# An antibody interface with an HTH HARE-type domain

The target was an HTH HARE-type domain-containing protein from the DPANN group, possibly a single domain of a larger protein. Its site combined a helical face with neighbouring strands and loops.

Target sequence: MAKKSSKSFYSLAQKVLQESKKPMHYAEITKEILKVKESKGKTPERTVIAVIMRDTHNVFTRQGEGIFGLTSFKESGKPSSI

Starting antibody Fv: VH: EVQLVESGGGLVQPGGSLRLSCAASEFTISDYFMSWVRQAPGKGLEWVSVIDFEGVTRYADSVKGRFTISRDSSKNTLYLQMNSLRAEDTAVYYCARIDLEISLPYWGQGTLVTVSS VL: DIQMTQPPSPLFASVGDRVTITCRASQSIYNYLAWYQQKPGKAPKLLIYKASNLQSGVPSRFSGSGSETEFTLTISSLQPDDFATYYCQQYARLPYTFGQGTKVEIK

This is the structural model for those sequences.
Amino acid sequence: MAKKSSKSFYSLAQKVLQESKKPMHYAEITKEILKVKESKGKTPERTVIAVIMRDTHNVFTRQGEGIFGLTSFKESGKPSSI
Amino acid sequence: EVQLVESGGGLVQPGGSLRLSCAASEFTISDYFMSWVRQAPGKGLEWVSVIDFEGVTRYADSVKGRFTISRDSSKNTLYLQMNSLRAEDTAVYYCARIDLEISLPYWGQGTLVTVSS
Amino acid sequence: DIQMTQPPSPLFASVGDRVTITCRASQSIYNYLAWYQQKPGKAPKLLIYKASNLQSGVPSRFSGSGSETEFTLTISSLQPDDFATYYCQQYARLPYTFGQGTKVEIK
């Protein structure tokens, strides 16, 4: 079985959030993606941000301070800080 | 002291071409999403184009296929190549830096493009 | 694309008035809403980001409130320098989109 995925950063970011069932910081999302995908670039965190921000299918939400969720999450996201 | 200085505007006939430049200082242009925003005389602000960290571009439907945003990291300069210009493209064109948590804190002074016979 | 709607212009007011300008988003943008001030011949100036955060150098008479789809810019006591056009703008999703603007004019 192949250890590394050929899926896009977009598809993997969605999957990571689906499995976590909660909003995550983009650095944490990136960490989980890199467990299964090789990054050819030097800045995989920037790639994750760019992919989420390009979201033409309205799959992702912004929750503040670099935290992203899915539109399928039913609760409004709260900032991670009080 | 972040500064954005647009240049390259002017009078051009319909069907003509023009390239706008935006020189950036006090920050590295490729570290940010960068945008062009325009404003026709007496009208509101209209988003034109964006280029992201990875160099991926996106355009308003009204300019898609005619305008190309690009950047040159060695010159720290953003560009807007405008082809097949029309009268409705007459506007002041602003270069703006996108700060993902702050929106558009820095704008250039604008450069006027007039498309007229 | 997310549409941003401001009430029709102009809004007439006198120096000293409390002025409120509303803005609606066509879908939730959480708090990713900015307010800009623009005077003739000048670039827009950022006043408020994340719905309620005052940008550095902006007078404290400006404030913002709201979340999700409905937002308000408030000028607590209008000054002569505040006669200008005000735009709301969302930055939750590309493309970033602007309201049509609300011009505050002297009564």

Residues are numbered sequentially along each chain. All structures and binding effects described here were predicted by computation, and none was measured.

In the starting model, the first two heavy-chain binding loops covered the target helix from R46 to R54. The third heavy loop and the light chain converged on target R62 and its neighbours. Each design was built on and compared with the template, the best sequence so far.

## The helical face and the adjoining strand

Design 1 changed heavy D to E at position 52, light Y to F at position 32 and light R to G at position 93. The modelled interaction became far weaker. In the template, heavy D52 and light R93 formed salt bridges with target R54 and D55, respectively, while light Y32 hydrogen-bonded to the target G64 backbone. Removing the arginine side chain and tyrosine hydroxyl plausibly cost polar contacts, but the variant could not be placed reliably.

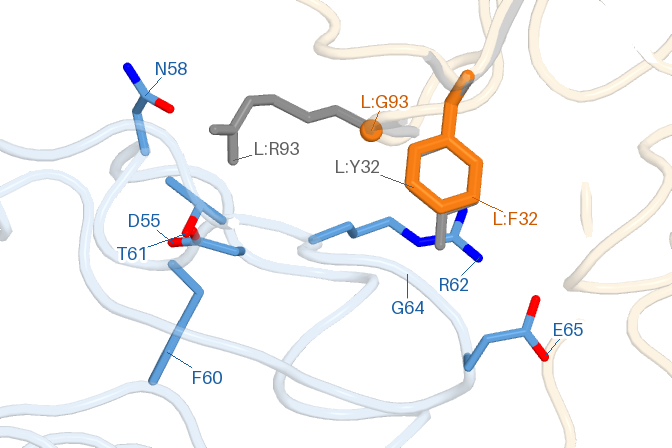
Light Y to F at position 32 and R to G at position 93 are overlaid on the template pose near target D55 and G64, with old side chains gray, new ones orange and target residues blue. Each close-up shows one of several predicted models, with close polar atoms joined by dashes; the description keeps to bonds found in a majority of the models.

Design 2 combined heavy D to Y at position 52 with light Q to K at position 27 and Y to R at position 32. A large predicted loss followed, with no dependable binding geometry. Each substitution made the antibody more positive, which may have suited this arginine-rich site poorly.

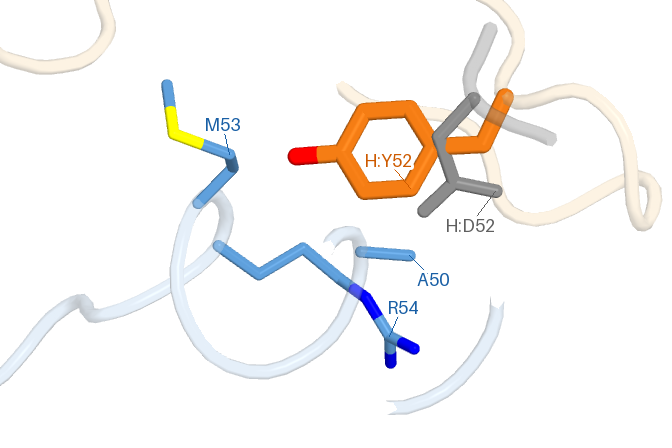
Heavy D to Y at position 52 is overlaid on the template pose beside target A50, M53 and R54.

Design 3 changed heavy F to I at position 33, heavy R to V at position 58 and light Y to L at position 32, weakening the modelled interaction. Heavy F33 had rested against target A50 and M53, whereas the smaller isoleucine made no lasting contact. Light L32 still met target R62 and G64, but the salt bridge from light R93 to target D55 disappeared.

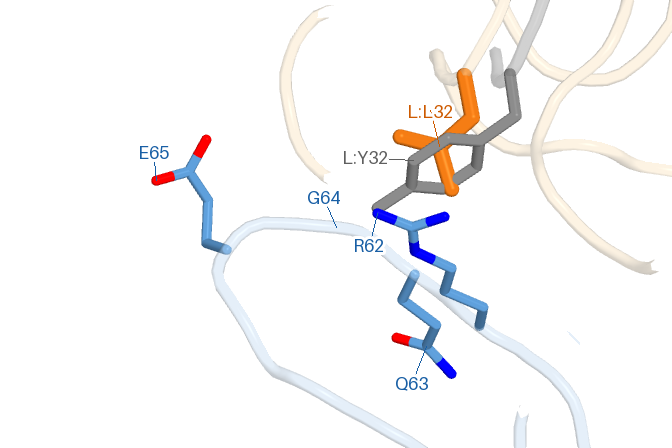
Light Y to L at position 32 is shown with target R62 through E65.

Design 4 paired light Y to L at position 32 with light A to S at position 92. This gave a predicted gain, and both substitutions entered the template. Leucine kept the packing against target R62 and G64 without tyrosine's hydrogen bond, while serine only grazed R62. Heavy E101 gained hydrogen bonds to the backbone of target E65 and G66, suggesting that the pair allowed a better fit nearby.

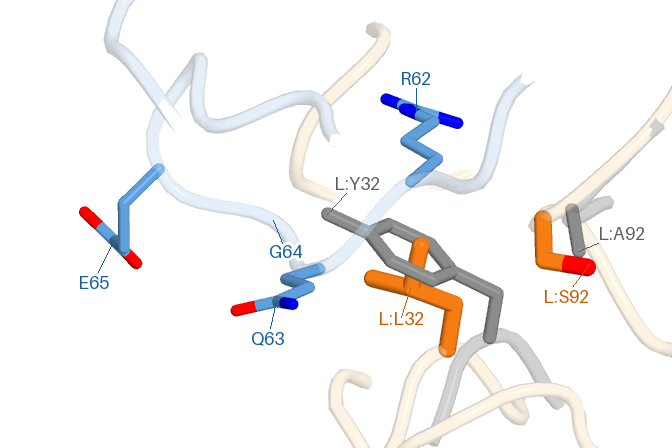
Light Y to L at position 32 and A to S at position 92 appear beside target R62 through E65.

## Around target M53 and R62

Design 5 changed heavy L to Y at position 100, light L to I at position 94 and light Y to L at position 96. Predicted binding fell sharply. The heavy L100 backbone had hydrogen-bonded to target R62, with light L94 against target M53 and light Y96 brushing both. Reshaping this cluster may have spoiled its fit, although the new complex was too uncertain to show how.

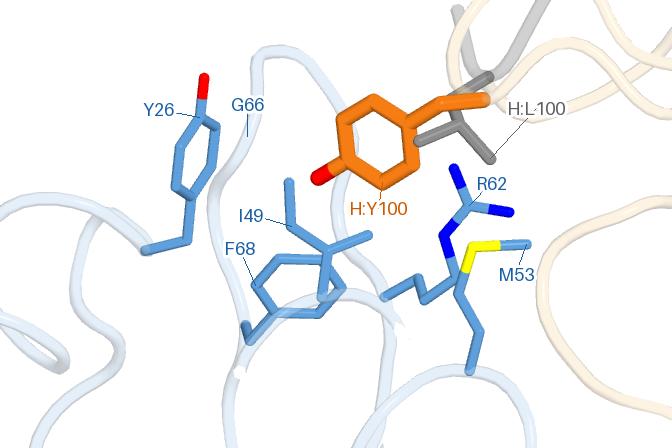
Heavy L to Y at position 100 is drawn with target I49, M53, R62 and F68.

Design 6 altered the light chain: N to S at position 31, S to Q at position 92 and L to F at position 94. The modelled interaction grew stronger, and this became the template. The longer glutamine lay against target R62 and hydrogen-bonded to its backbone. Phenylalanine retained the contact with target M53, whose sulfur-containing side chain suits aromatic partners, while light S31 had no persistent contact. The individual contributions were not separated.

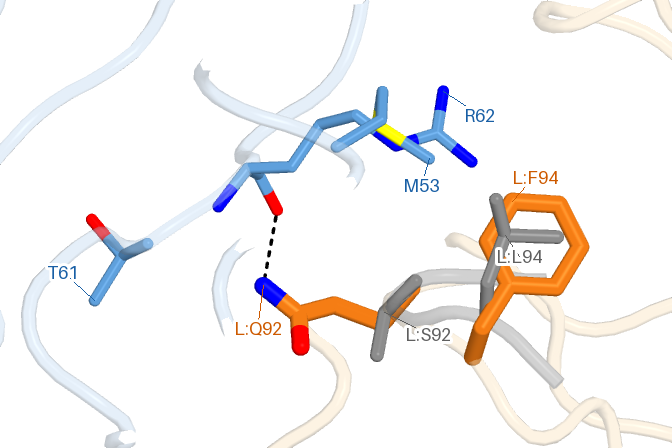
Light S to Q at position 92 and L to F at position 94 appear with target M53, T61 and R62.

Design 7, with heavy V to F at position 56 and light Y to S at position 91, produced a predicted loss. Heavy F56 still touched target R54, and light S91 kept the backbone hydrogen bond to target R62. However, heavy E54 lost the salt bridge it made with target R54 in the template. Crowding by the new ring or loss of support from tyrosine could have contributed.

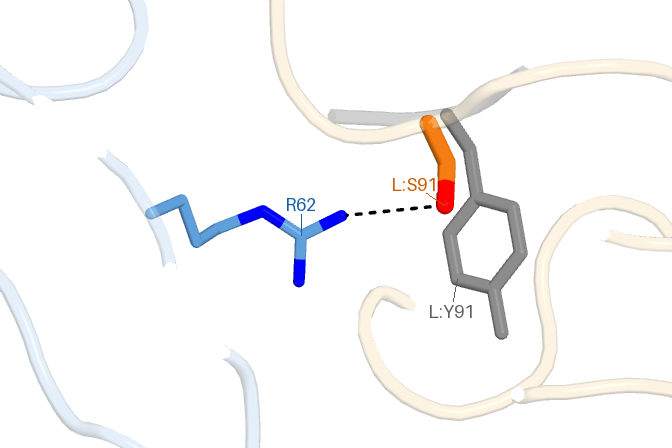
Light Y to S at position 91 is shown beside target R62.

## The second heavy loop and the light-chain rim

Design 8 changed heavy D to Y at position 52, heavy F to E at position 53 and light Q to G at position 27. The modelled interaction was much weaker. Tyrosine packed against the helix and hydrogen-bonded to its backbone, but gave up the salt bridge to target R54. Glutamate lost phenylalanine's packing against target R46 and I49, and heavy D31 no longer paired with R46. The new contacts apparently could not repay these losses.

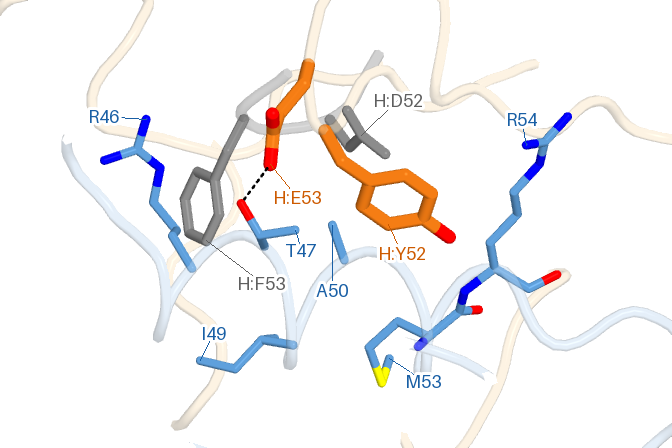
Heavy D to Y at position 52 and F to E at position 53 appear with target R46, I49, M53 and R54.

Design 9 introduced heavy F to W at position 53, light L to I at position 32 and light Y to T at position 91. Predicted binding was about the same, so the template stayed. Tryptophan preserved packing against target R46 and I49 and added a hydrogen bond to the R46 backbone. Salt bridges to target R46, R54 and R62 were lost elsewhere, so gains and losses may have cancelled.

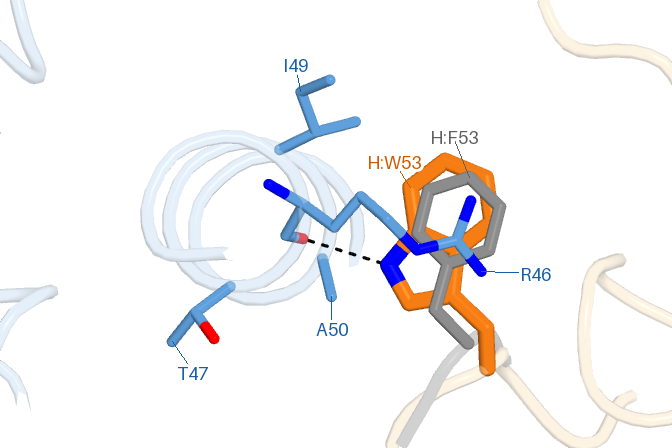
Heavy F to W at position 53 is drawn beside target R46, T47, I49 and A50.

Design 10 changed heavy D to W at position 52, light Y to L at position 30 and light R to T at position 93. The predicted loss was large, and no trustworthy arrangement emerged. The substitutions removed charged partners of target R54 and D55, along with the ring that had covered target T61 and Q63. Any of these could have mattered.

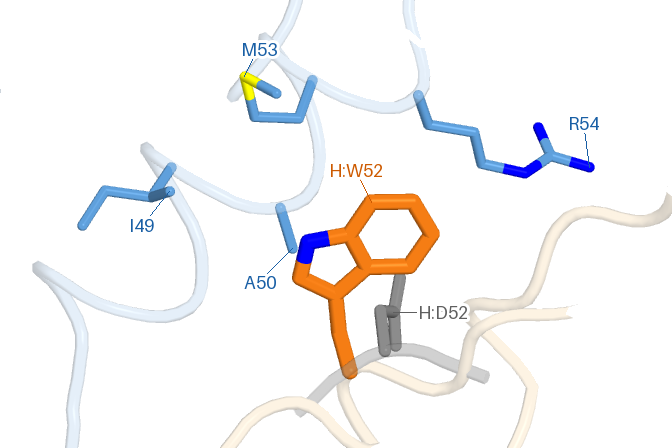
Heavy D to W at position 52 is shown with target I49, A50, M53 and R54.

Design 11, carrying heavy V to E at position 56 and light S to E at position 28, left the modelled interaction essentially unchanged and was not kept. Heavy E56 lay against target R54 as valine had. Light E28 turned a glancing contact with target K74 into a salt bridge. Such peripheral pairs may add little because water already stabilizes both charges.

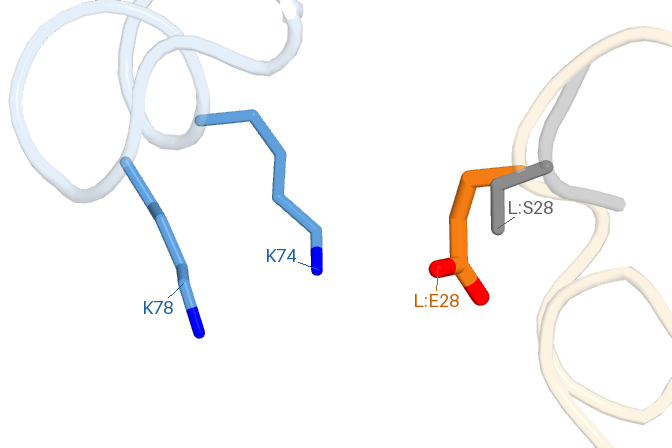
Light S to E at position 28 appears with target K74 and K78.

## The strands and loops from target D55 to G66

Design 12 changed heavy R to I at position 58 and light R to Y at position 93, giving a large predicted loss. Isoleucine gained packing against target R54. Tyrosine kept the hydrogen bond to the target F60 backbone, but lost the salt bridge to target D55 and the hydrogen bond to target N58. Heavy E101 also lost its salt bridge to target R62, pointing to weakened charge pairing as a likely cause.

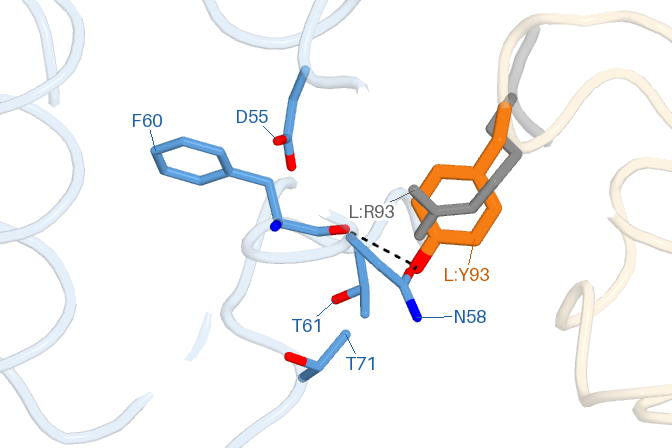
Light R to Y at position 93 is shown with target D55, N58 and F60.

In design 13, heavy F to I at position 33 accompanied light L to E at position 32. The modelled interaction weakened greatly, and its geometry was unresolved. The replaced residues had packed against target A50 and M53, and target R62 and G64, respectively. Losing the ring and putting a charge in leucine's place may both have been costly.

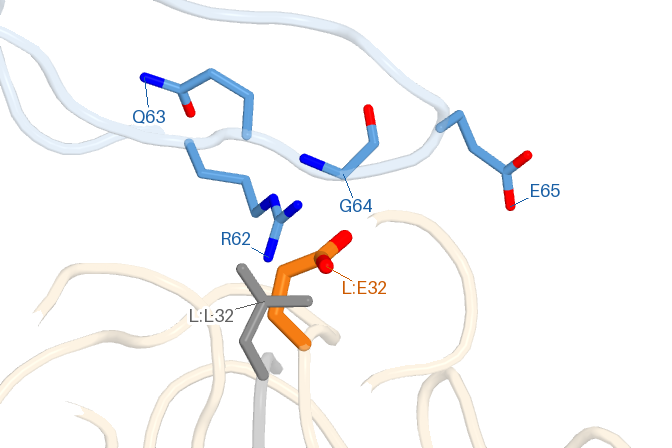
Light L to E at position 32 is drawn beside target R62 through E65.

Design 14 changed heavy D to F at position 31, heavy E to H at position 101 and light Y to H at position 30. Predicted binding was far weaker. The heavy substitutions removed salt bridges to target R46 and R62, as well as hydrogen bonds to the backbone of target E65 and G66. Light H30 kept its packing and added a hydrogen bond to target T61, apparently too little to compensate.

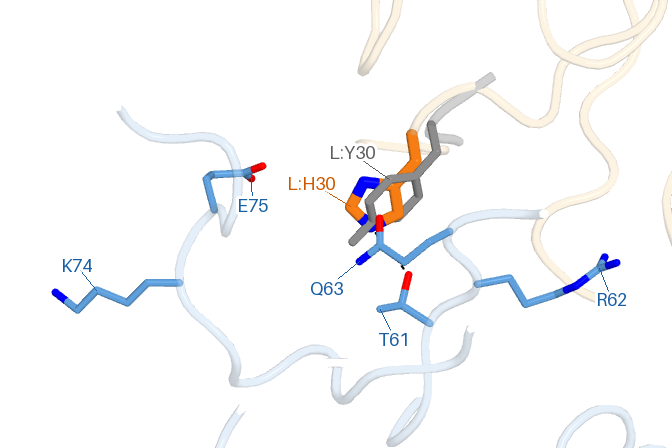
Light Y to H at position 30 appears with target T61, R62 and Q63.

Design 15 made light-chain substitutions of L to H at position 32, R to Q at position 93 and F to P at position 94. The result was a large predicted loss. Histidine hydrogen-bonded to the target R62 backbone, but glutamine lost arginine's bonds to target D55, N58 and F60, and proline scarcely reached target M53. The third light loop had probably lost much of its hold.

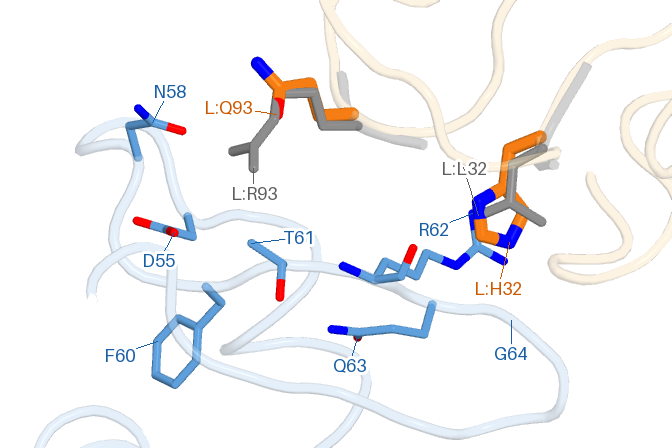
Light L to H at position 32 and R to Q at position 93 are shown with target D55, N58, F60 and R62.

Design 16 changed light Y to H at position 91 and light Q to W at position 92, and the modelled interaction got weaker. Both positions still hydrogen-bonded to target R62, and tryptophan added packing against target T61. The contacts did not explain this loss.

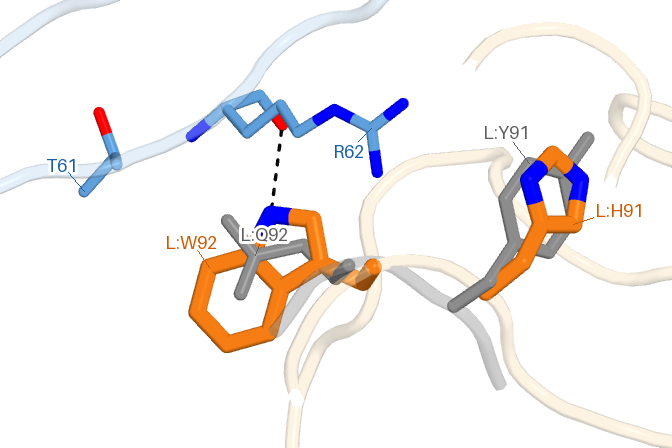
Light Y to H at position 91 and Q to W at position 92 appear beside target T61 and R62.

## The whole interface

Design 6 was the best overall, with a large predicted gain over the start. Its substitutions were all in the light chain: N to S at position 31, Y to L at position 32, A to Q at position 92 and L to F at position 94.

Final sequence: VH: EVQLVESGGGLVQPGGSLRLSCAASEFTISDYFMSWVRQAPGKGLEWVSVIDFEGVTRYADSVKGRFTISRDSSKNTLYLQMNSLRAEDTAVYYCARIDLEISLPYWGQGTLVTVSS VL: DIQMTQPPSPLFASVGDRVTITCRASQSIYSLLAWYQQKPGKAPKLLIYKASNLQSGVPSRFSGSGSETEFTLTISSLQPDDFATYYCQQYQRFPYTFGQGTKVEIK

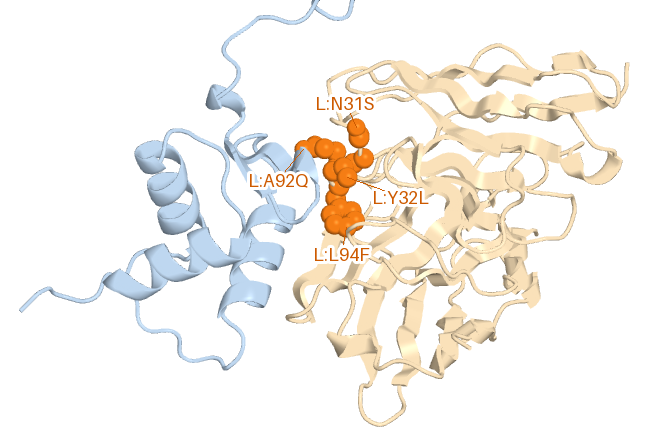
The final complex shows the target in pale blue, the antibody in pale orange and side chains that differ from the start as orange spheres.

The predictions favored matching the site's charges: acidic heavy D31, D52, E54 and E101 facing target R46, R54 and R62, and basic light R93 facing target D55. They favored aromatic side chains at heavy positions 33 and 53 against the helix, and a substantial hydrophobic one at light position 94 against target M53. Around target R62, the preferred combination was aliphatic light L32, aromatic light Y91 and polar light Q92.

Because substitutions always came in groups, these preferences remain inferences. On that evidence, the predictions favored avoiding replacement of heavy D52 or light R93, a smaller side chain at heavy position 33, and any trade of the central salt bridges for extra bulk.